# Side-chain swaps in an antibody Fv against a rubrerythrin-domain protein

An arginine near the end of a helix marked the site on the target, a rubrerythrin diiron-binding domain-containing protein from an Elusimicrobiota bacterium. No binder was made or assayed; all structures and binding effects were computed.

Target sequence: MELIAMAVVDEIADIRLYEHEAMLFRRKVIGGDRIGAMFERFAEEERAHHEALRGMASIDDLGKVSPGAPPRSDSLRETLRTHVERELRSIRTCEELLRKLTDAKQRLLVKGIMADEKDHLQAALKYLKRLRPF

Starting Fv: VH: QVQLQQSGAELVKPGASVKLSCKASGYISDISFAYWVKQRPGQGLEWIGEIYIYNGNTNFNEKFKSKATLTVDKSSSTAYMQLSSLTSEDSAVYYCTRLSDYDYWGQGTLVTVSA VL: DIQMTQSPASLSVSVGETVTITCRASENIDGEFAWYQQKQGKSPQLLVYAASNLMDGVPSRFSGSGSGTQYSLKINSLQSEDFGSYYCQHNYGLLWTFGGGTKLEIK

That residue, Arg27, lay between the heavy and light chains. Binder residues carry the prefix H: or L:, target residues carry none, and numbering is sequential along each chain. Each mutant was built on the template, the best design up to that point.

(1) Relative to the starting template, H:L99M + H:S100I weakened the predicted interaction. In CDR-H3, H:Leu99 had rested against Ile30, while H:Ser100 hydrogen-bonded to Asp33 and, backbone to backbone, to Gly31. The mutant could not be placed reliably and was dropped. Losing the serine hydroxyl may have mattered, but neither swap was tried alone.

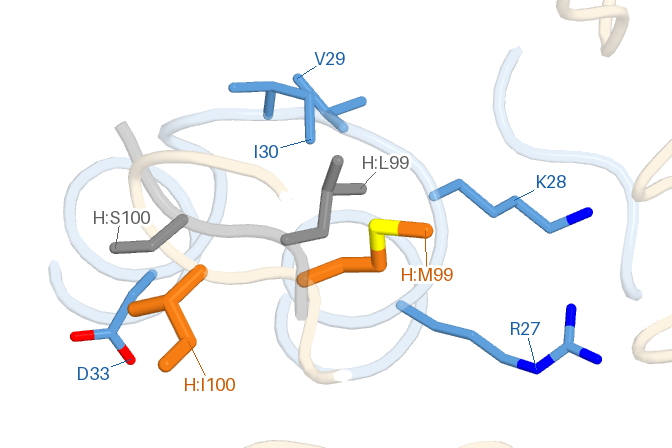
H:L99M + H:S100I near Ile30 and Asp33, with old side chains gray, new ones orange and target residues blue. Throughout, dashed lines are the polar contacts of just the one model drawn; the text goes by what most predictions agree on, which may be fewer bonds.

(2) Computed against the template, L:E32M + L:Y92N was strongly negative for binding. L:Glu32 had formed a salt bridge with Lys28 and hydrogen bonds along Ser75 to Arg77, and L:Tyr92 had bonded to Glu78. No dependable pose emerged. Methionine lacks the charge and asparagine the reach, so either could have loosened this polar patch.

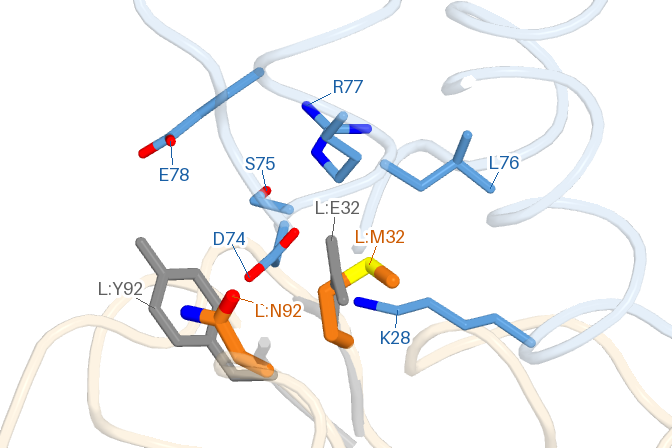
L:E32M + L:Y92N laid onto the template pose, beside Lys28, Ser75 and Glu78.

(3) The predictions pointed to H:E50L + H:L99N as a large loss for binding. The swaps removed the acid paired with Arg27 and put an amide where leucine had met Ile30. The mutant's position was uncertain, but both changes plausibly mismatched their partners: nonpolar against charged, and polar against nonpolar.

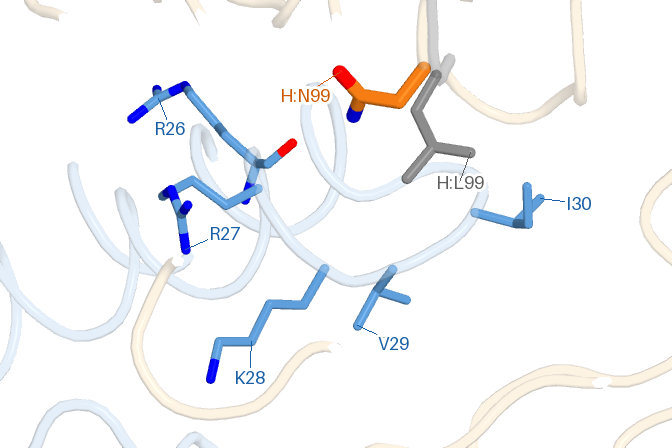
H:L99N laid onto the template pose, beside Arg27 through Ile30.

(4) Once H:I31R + L:Y92N was in the sequence, expected affinity was much lower. H:Ile31 had lain against Arg26, and L:Tyr92 against Ser75. With no trustworthy model of the mutant, repulsion between arginines and loss of the tyrosine ring both remained possible causes.

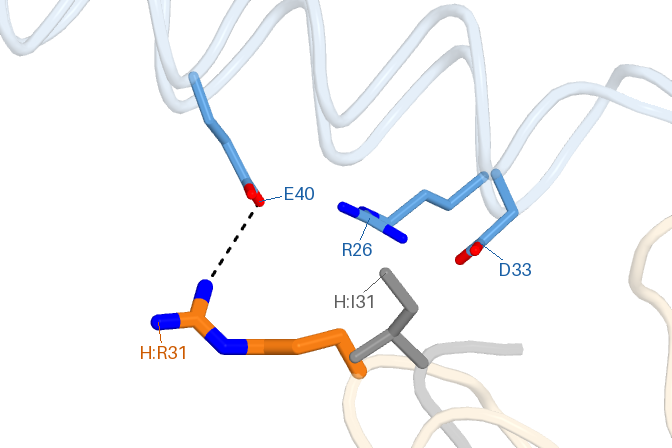
H:I31R with Arg26, Asp33 and Glu40.

(5) Predicted binding by the H:I53A + L:G93S mutant surpassed that of the template, which it replaced. Neither residue at H:53 held a steady contact, and L:Ser93 only grazed Asp74, whereas the glycine backbone had bonded to Lys28. Elsewhere, L:Asn91 gained a hydrogen bond to Arg27, L:Glu32 met Pro133 and L:Ala50 met Arg132, while H:Ile31 left Arg26 and L:Asp30 loosened its hold on Arg77. The benefit may have come from this resettling, since the swapped residues' own contacts did not explain it.

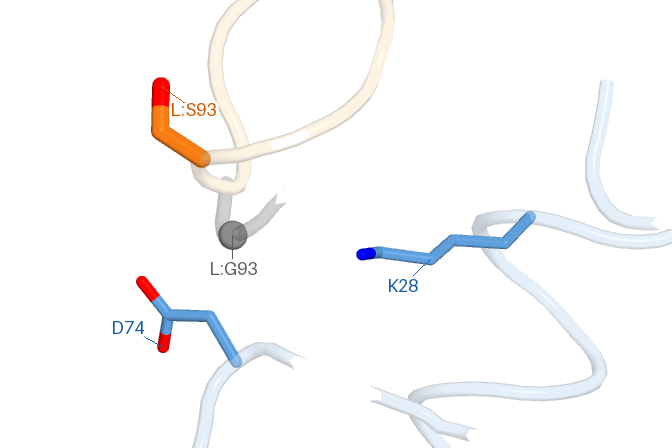
L:G93S with Lys28 and Asp74.

(6) Mutant H:D101L + L:L95Y, modelled against the target, showed a large loss in affinity. H:Asp101 had only brushed Ile30 and Gly31, and L:Leu95 had brushed Arg27. Such light contacts did not account for the result, and no reliable pose showed whether loop shape or crowding was involved.

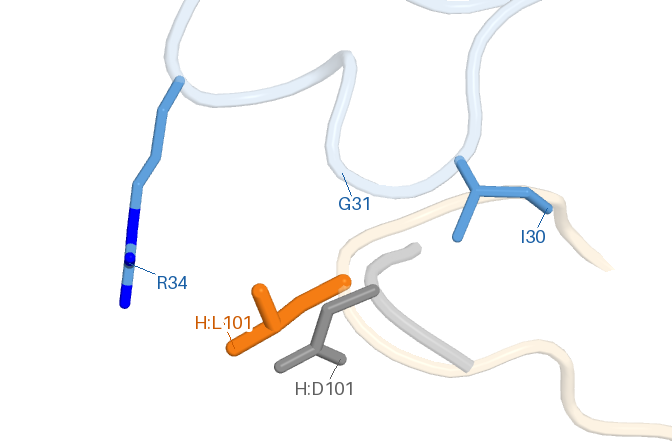
H:D101L with Ile30, Gly31 and Arg34.

(7) Compared with the template, L:E32F + L:Y49W made the predicted interaction far weaker. L:Glu32 had paired with Lys28, and the framework residue L:Tyr49 had leaned on Ile30 and Phe134. The new contacts could not be assigned. As in mutant 2, loss of the salt bridge was a likely cost, although the bulkier tryptophan may also have fitted poorly.

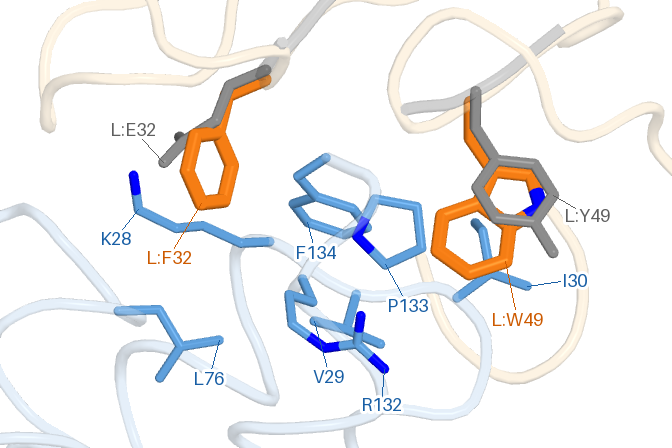
L:E32F + L:Y49W with Lys28, Ile30, Pro133 and Phe134.

(8) The computed effect of L:F33L + L:L94T on binding was sharply negative. L:Phe33 had scarcely reached Phe134, whereas L:Leu94 had packed against Arg27 and Asp74 and bonded to Arg27 through its backbone. The shorter, β-branched threonine might have covered that surface less well, but no firm pose supported the inference.

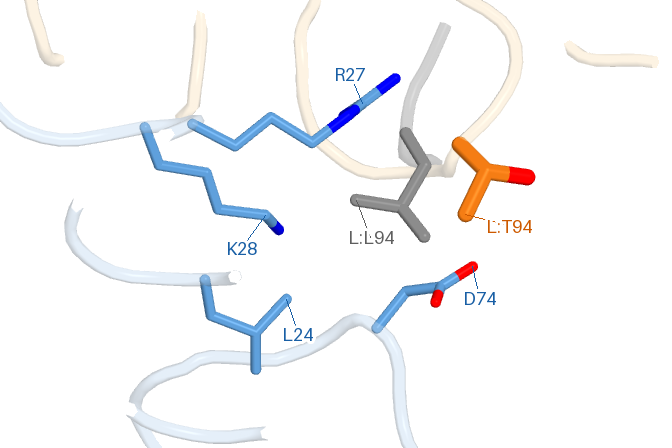
L:L94T with Leu24, Arg27, Lys28 and Asp74.

(9) On the modelled evidence, H:D30T + H:Y54G + L:N91Y + L:L94T was a loss for binding. H:Thr30 gave up marginal contacts with Arg26 and Asp33, and H:Gly54 lost the tyrosine's packing and hydrogen bond with Arg26. L:Tyr91 lay against Lys28 in place of the asparagine's contacts with Arg27 and Phe134. L:Thr94 still touched Arg27, but without the backbone bond or the Asp74 contact. H:Ser100 gained a bond to Asp33, while other packing on Pro133 and Phe134 disappeared. Thinner contact with the two arginines may have outweighed any gains.

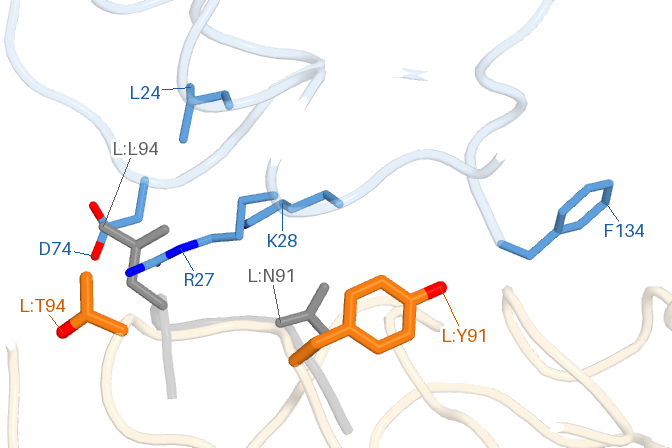
L:N91Y + L:L94T with Arg27, Lys28, Asp74 and Phe134.

(10) With H:D101A + L:N53H in place, predicted affinity was far lower. L:Asn53 had sat against Arg132, and H:Asp101 at the fringe of Ile30 and Gly31. The mutant had no well-defined pose. A second setback on replacing this aspartate suggested a role in shaping CDR-H3, though another swap accompanied it each time.

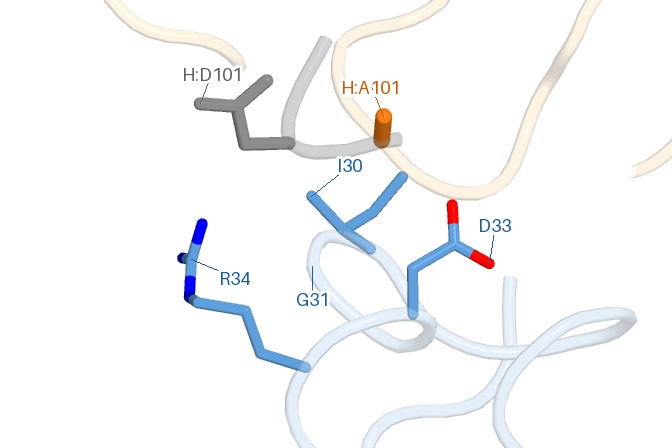
H:D101A laid onto the template pose, near Ile30, Gly31 and Arg34.

(11) Modelled binding by H:S32K + L:A50E + L:Y92E + L:L95D trailed far behind that of the template. H:Ser32 had bonded to Asp33 and the L:Tyr92 backbone to Lys28, while L:Ala50 met Arg132 and L:Leu95 skimmed Arg27. Each new charge looked complementary to its neighbour, yet no convincing complex resulted. Burying charges without good pairing geometry may have cost more than it returned.

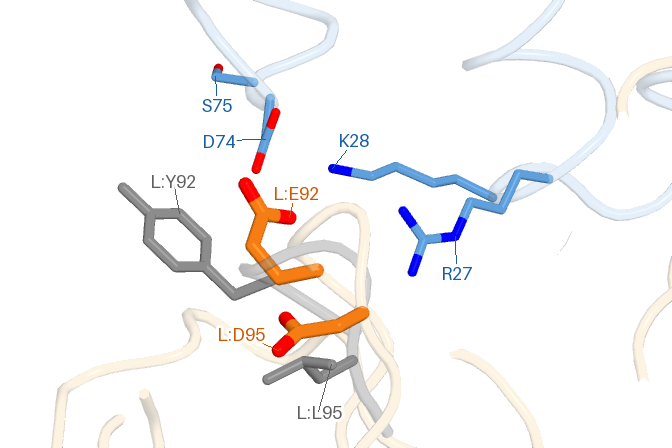
L:Y92E + L:L95D with Arg27, Lys28, Asp74 and Ser75.

(12) Assessed against the target, H:S100I + L:E32W + L:N91E + L:S93K gave a large drop in predicted affinity. The original residues had contacted Gly31, Lys28, Arg27 and, faintly, Asp74, respectively. Their replacements could not be located with confidence. The Lys28 salt bridge was again forfeited, but its share of the loss could not be separated.

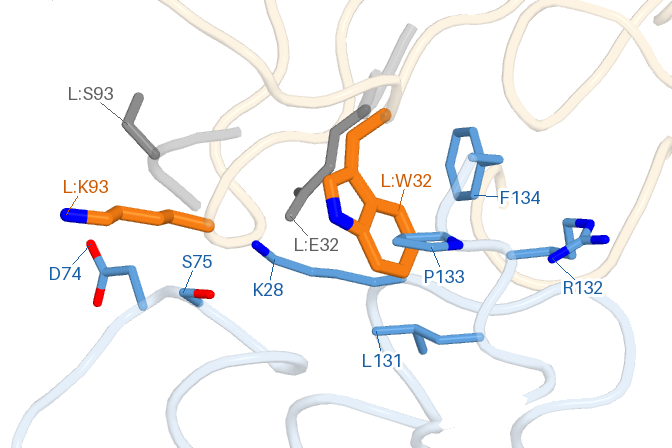
L:E32W + L:S93K laid onto the template pose, near Lys28, Asp74 and Pro133.

(13) Relative to the template, H:D30T + L:L95V made the computed interaction weaker. H:Thr30 lost faint contacts with Arg26 and Asp33, and L:Val95 grazed Arg27 as leucine had. Packing on Pro133 and Phe134 fell away, while L:Glu32 bonded to the Leu76 backbone and L:Leu46 reached Ile30. These mixed changes offered no clear cause.

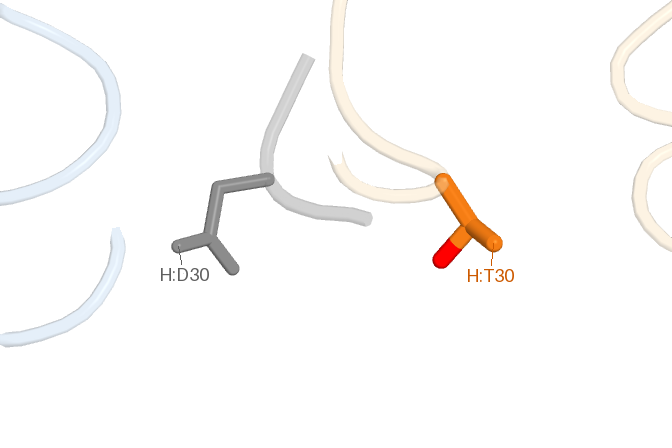
H:D30T with the template laid onto the mutant's pose and no target residue near enough to draw.

(14) Computed against the template, H:S32K + L:N53D proved heavily negative for binding. H:Ser32 had hydrogen-bonded to Asp33, and L:Asn53 had touched Arg132. Both swaps could in principle have made salt bridges, but no credible pose formed. Lysine, also present in mutant 11, may have been too long for the serine's place.

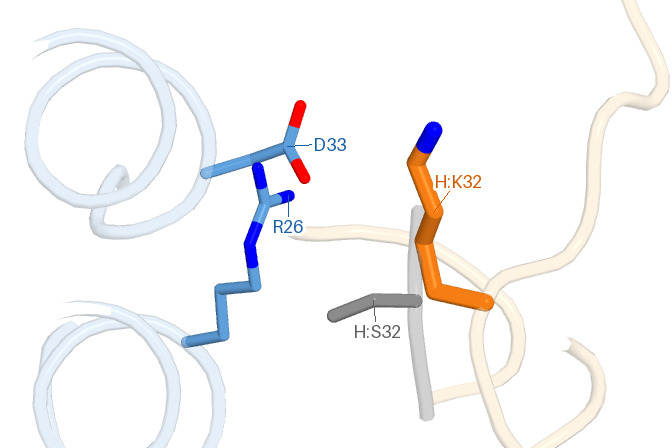
H:S32K with Arg26 and Asp33.

(15) The predictions pointed to L:N91Y + L:L95M as a gain for binding, and this mutant became the template. L:Tyr91 traded the Arg27 hydrogen bond and Phe134 contact for packing against Lys28, while L:Met95 stayed at the edge of Arg27. Other contacts with Pro133 and Phe134 were lost, which suggested that they were dispensable. An aromatic ring suits lysine's long, cationic side chain, but the same tyrosine had appeared in the unfavorable mutant 9, so the gain could be assigned only to the pair.

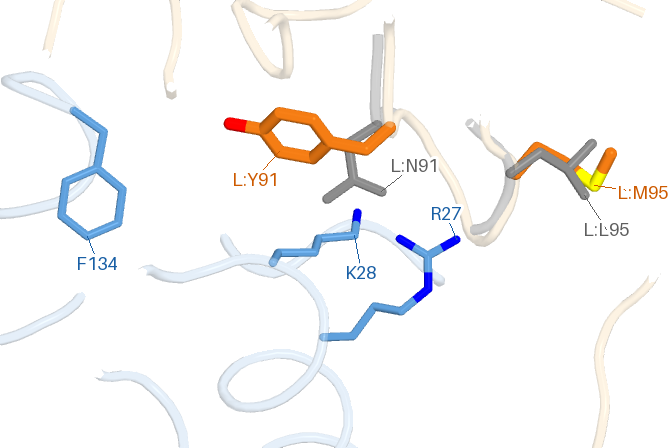
L:N91Y + L:L95M with Arg27, Lys28 and Phe134.

(16) Once H:E50Q + H:Y54V + L:D30R + L:M55V was introduced, expected affinity fell steeply. H:Glu50 and L:Asp30 had formed salt bridges with Arg27 and Arg77, H:Tyr54 had engaged Arg26 and Glu40, and L:Met55 had touched Ile30. The mutant's pose was unresolved. Neutralizing one acid, reversing the other and shortening two packing residues could each have contributed.

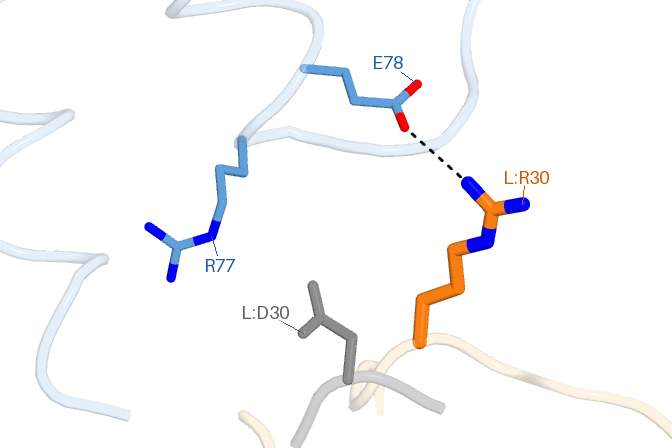
L:D30R with Arg77 and Glu78.

(17) Predicted binding by H:I31A + H:Y102G + H:D103W + L:F33L exceeded that of the template, and all four swaps were kept. H:Ala31 settled against Arg26, whereas isoleucine had only brushed Asp33. At two positions previously without steady contact, H:Trp103 packed against Ile30 and H:Gly102 grazed it. L:Leu33 stayed off the interface. H:Ser29 gained a bond to Asp33 and H:Leu99 reached Lys28 and Val29, although L:Leu94 left Met23 and Asp74. Closer nonpolar packing around the Ile30 loop was a plausible cause, with no single swap isolated.

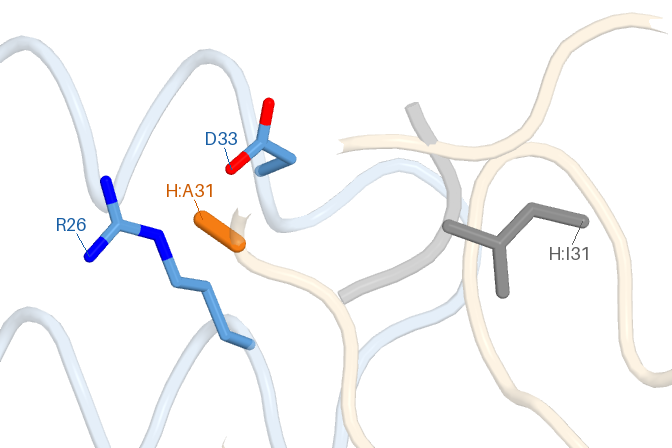
H:I31A near Arg26 and Asp33, with the template laid onto the mutant's pose.

Mutant 17 was the best design overall, combining H:I31A + H:I53A + H:Y102G + H:D103W with L:F33L + L:N91Y + L:G93S + L:L95M. It was predicted to bind far better than the starting Fv, with moderate confidence in the modelled interface.

Final Fv: VH: QVQLQQSGAELVKPGASVKLSCKASGYISDASFAYWVKQRPGQGLEWIGEIYAYNGNTNFNEKFKSKATLTVDKSSSTAYMQLSSLTSEDSAVYYCTRLSDGWYWGQGTLVTVSA VL: DIQMTQSPASLSVSVGETVTITCRASENIDGELAWYQQKQGKSPQLLVYAASNLMDGVPSRFSGSGSGTQYSLKINSLQSEDFGSYYCQHYYSLMWTFGGGTKLEIK

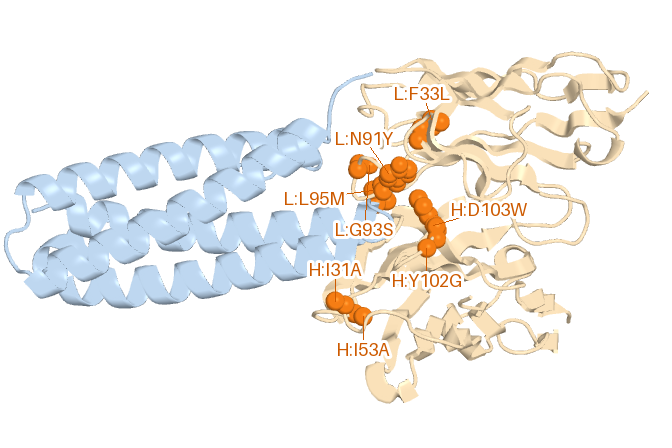
The final complex, with the target pale blue, the binder pale orange and side chains that differ from the start as orange spheres.

Overall, the predictions favored acids facing the target's basic residues: H:Glu50 at Arg27, L:Glu32 at Lys28 and, on thinner evidence, L:Asp30 at Arg77. Around these they favored aromatic or aliphatic cover, with H:Phe33, H:Tyr35 and L:Leu94 on Arg27, L:Tyr91 on Lys28, L:Tyr92 on Ser75, and H:Tyr52 and H:Tyr54 toward Arg26 and Glu40. Ile30 was best served by the hydrophobic side chains of H:Leu99, H:Trp103, L:Tyr49 and L:Met55, with small residues at H:31, H:32 and H:100 nearby. Since swaps always came in groups, the cautions are inferences. The predictions disfavored removing the paired acids or the lightly engaged H:Asp30 and H:Asp101, shrinking H:Tyr54, L:Tyr92 or L:Leu94, and adding a charge merely because an opposite one lay close by.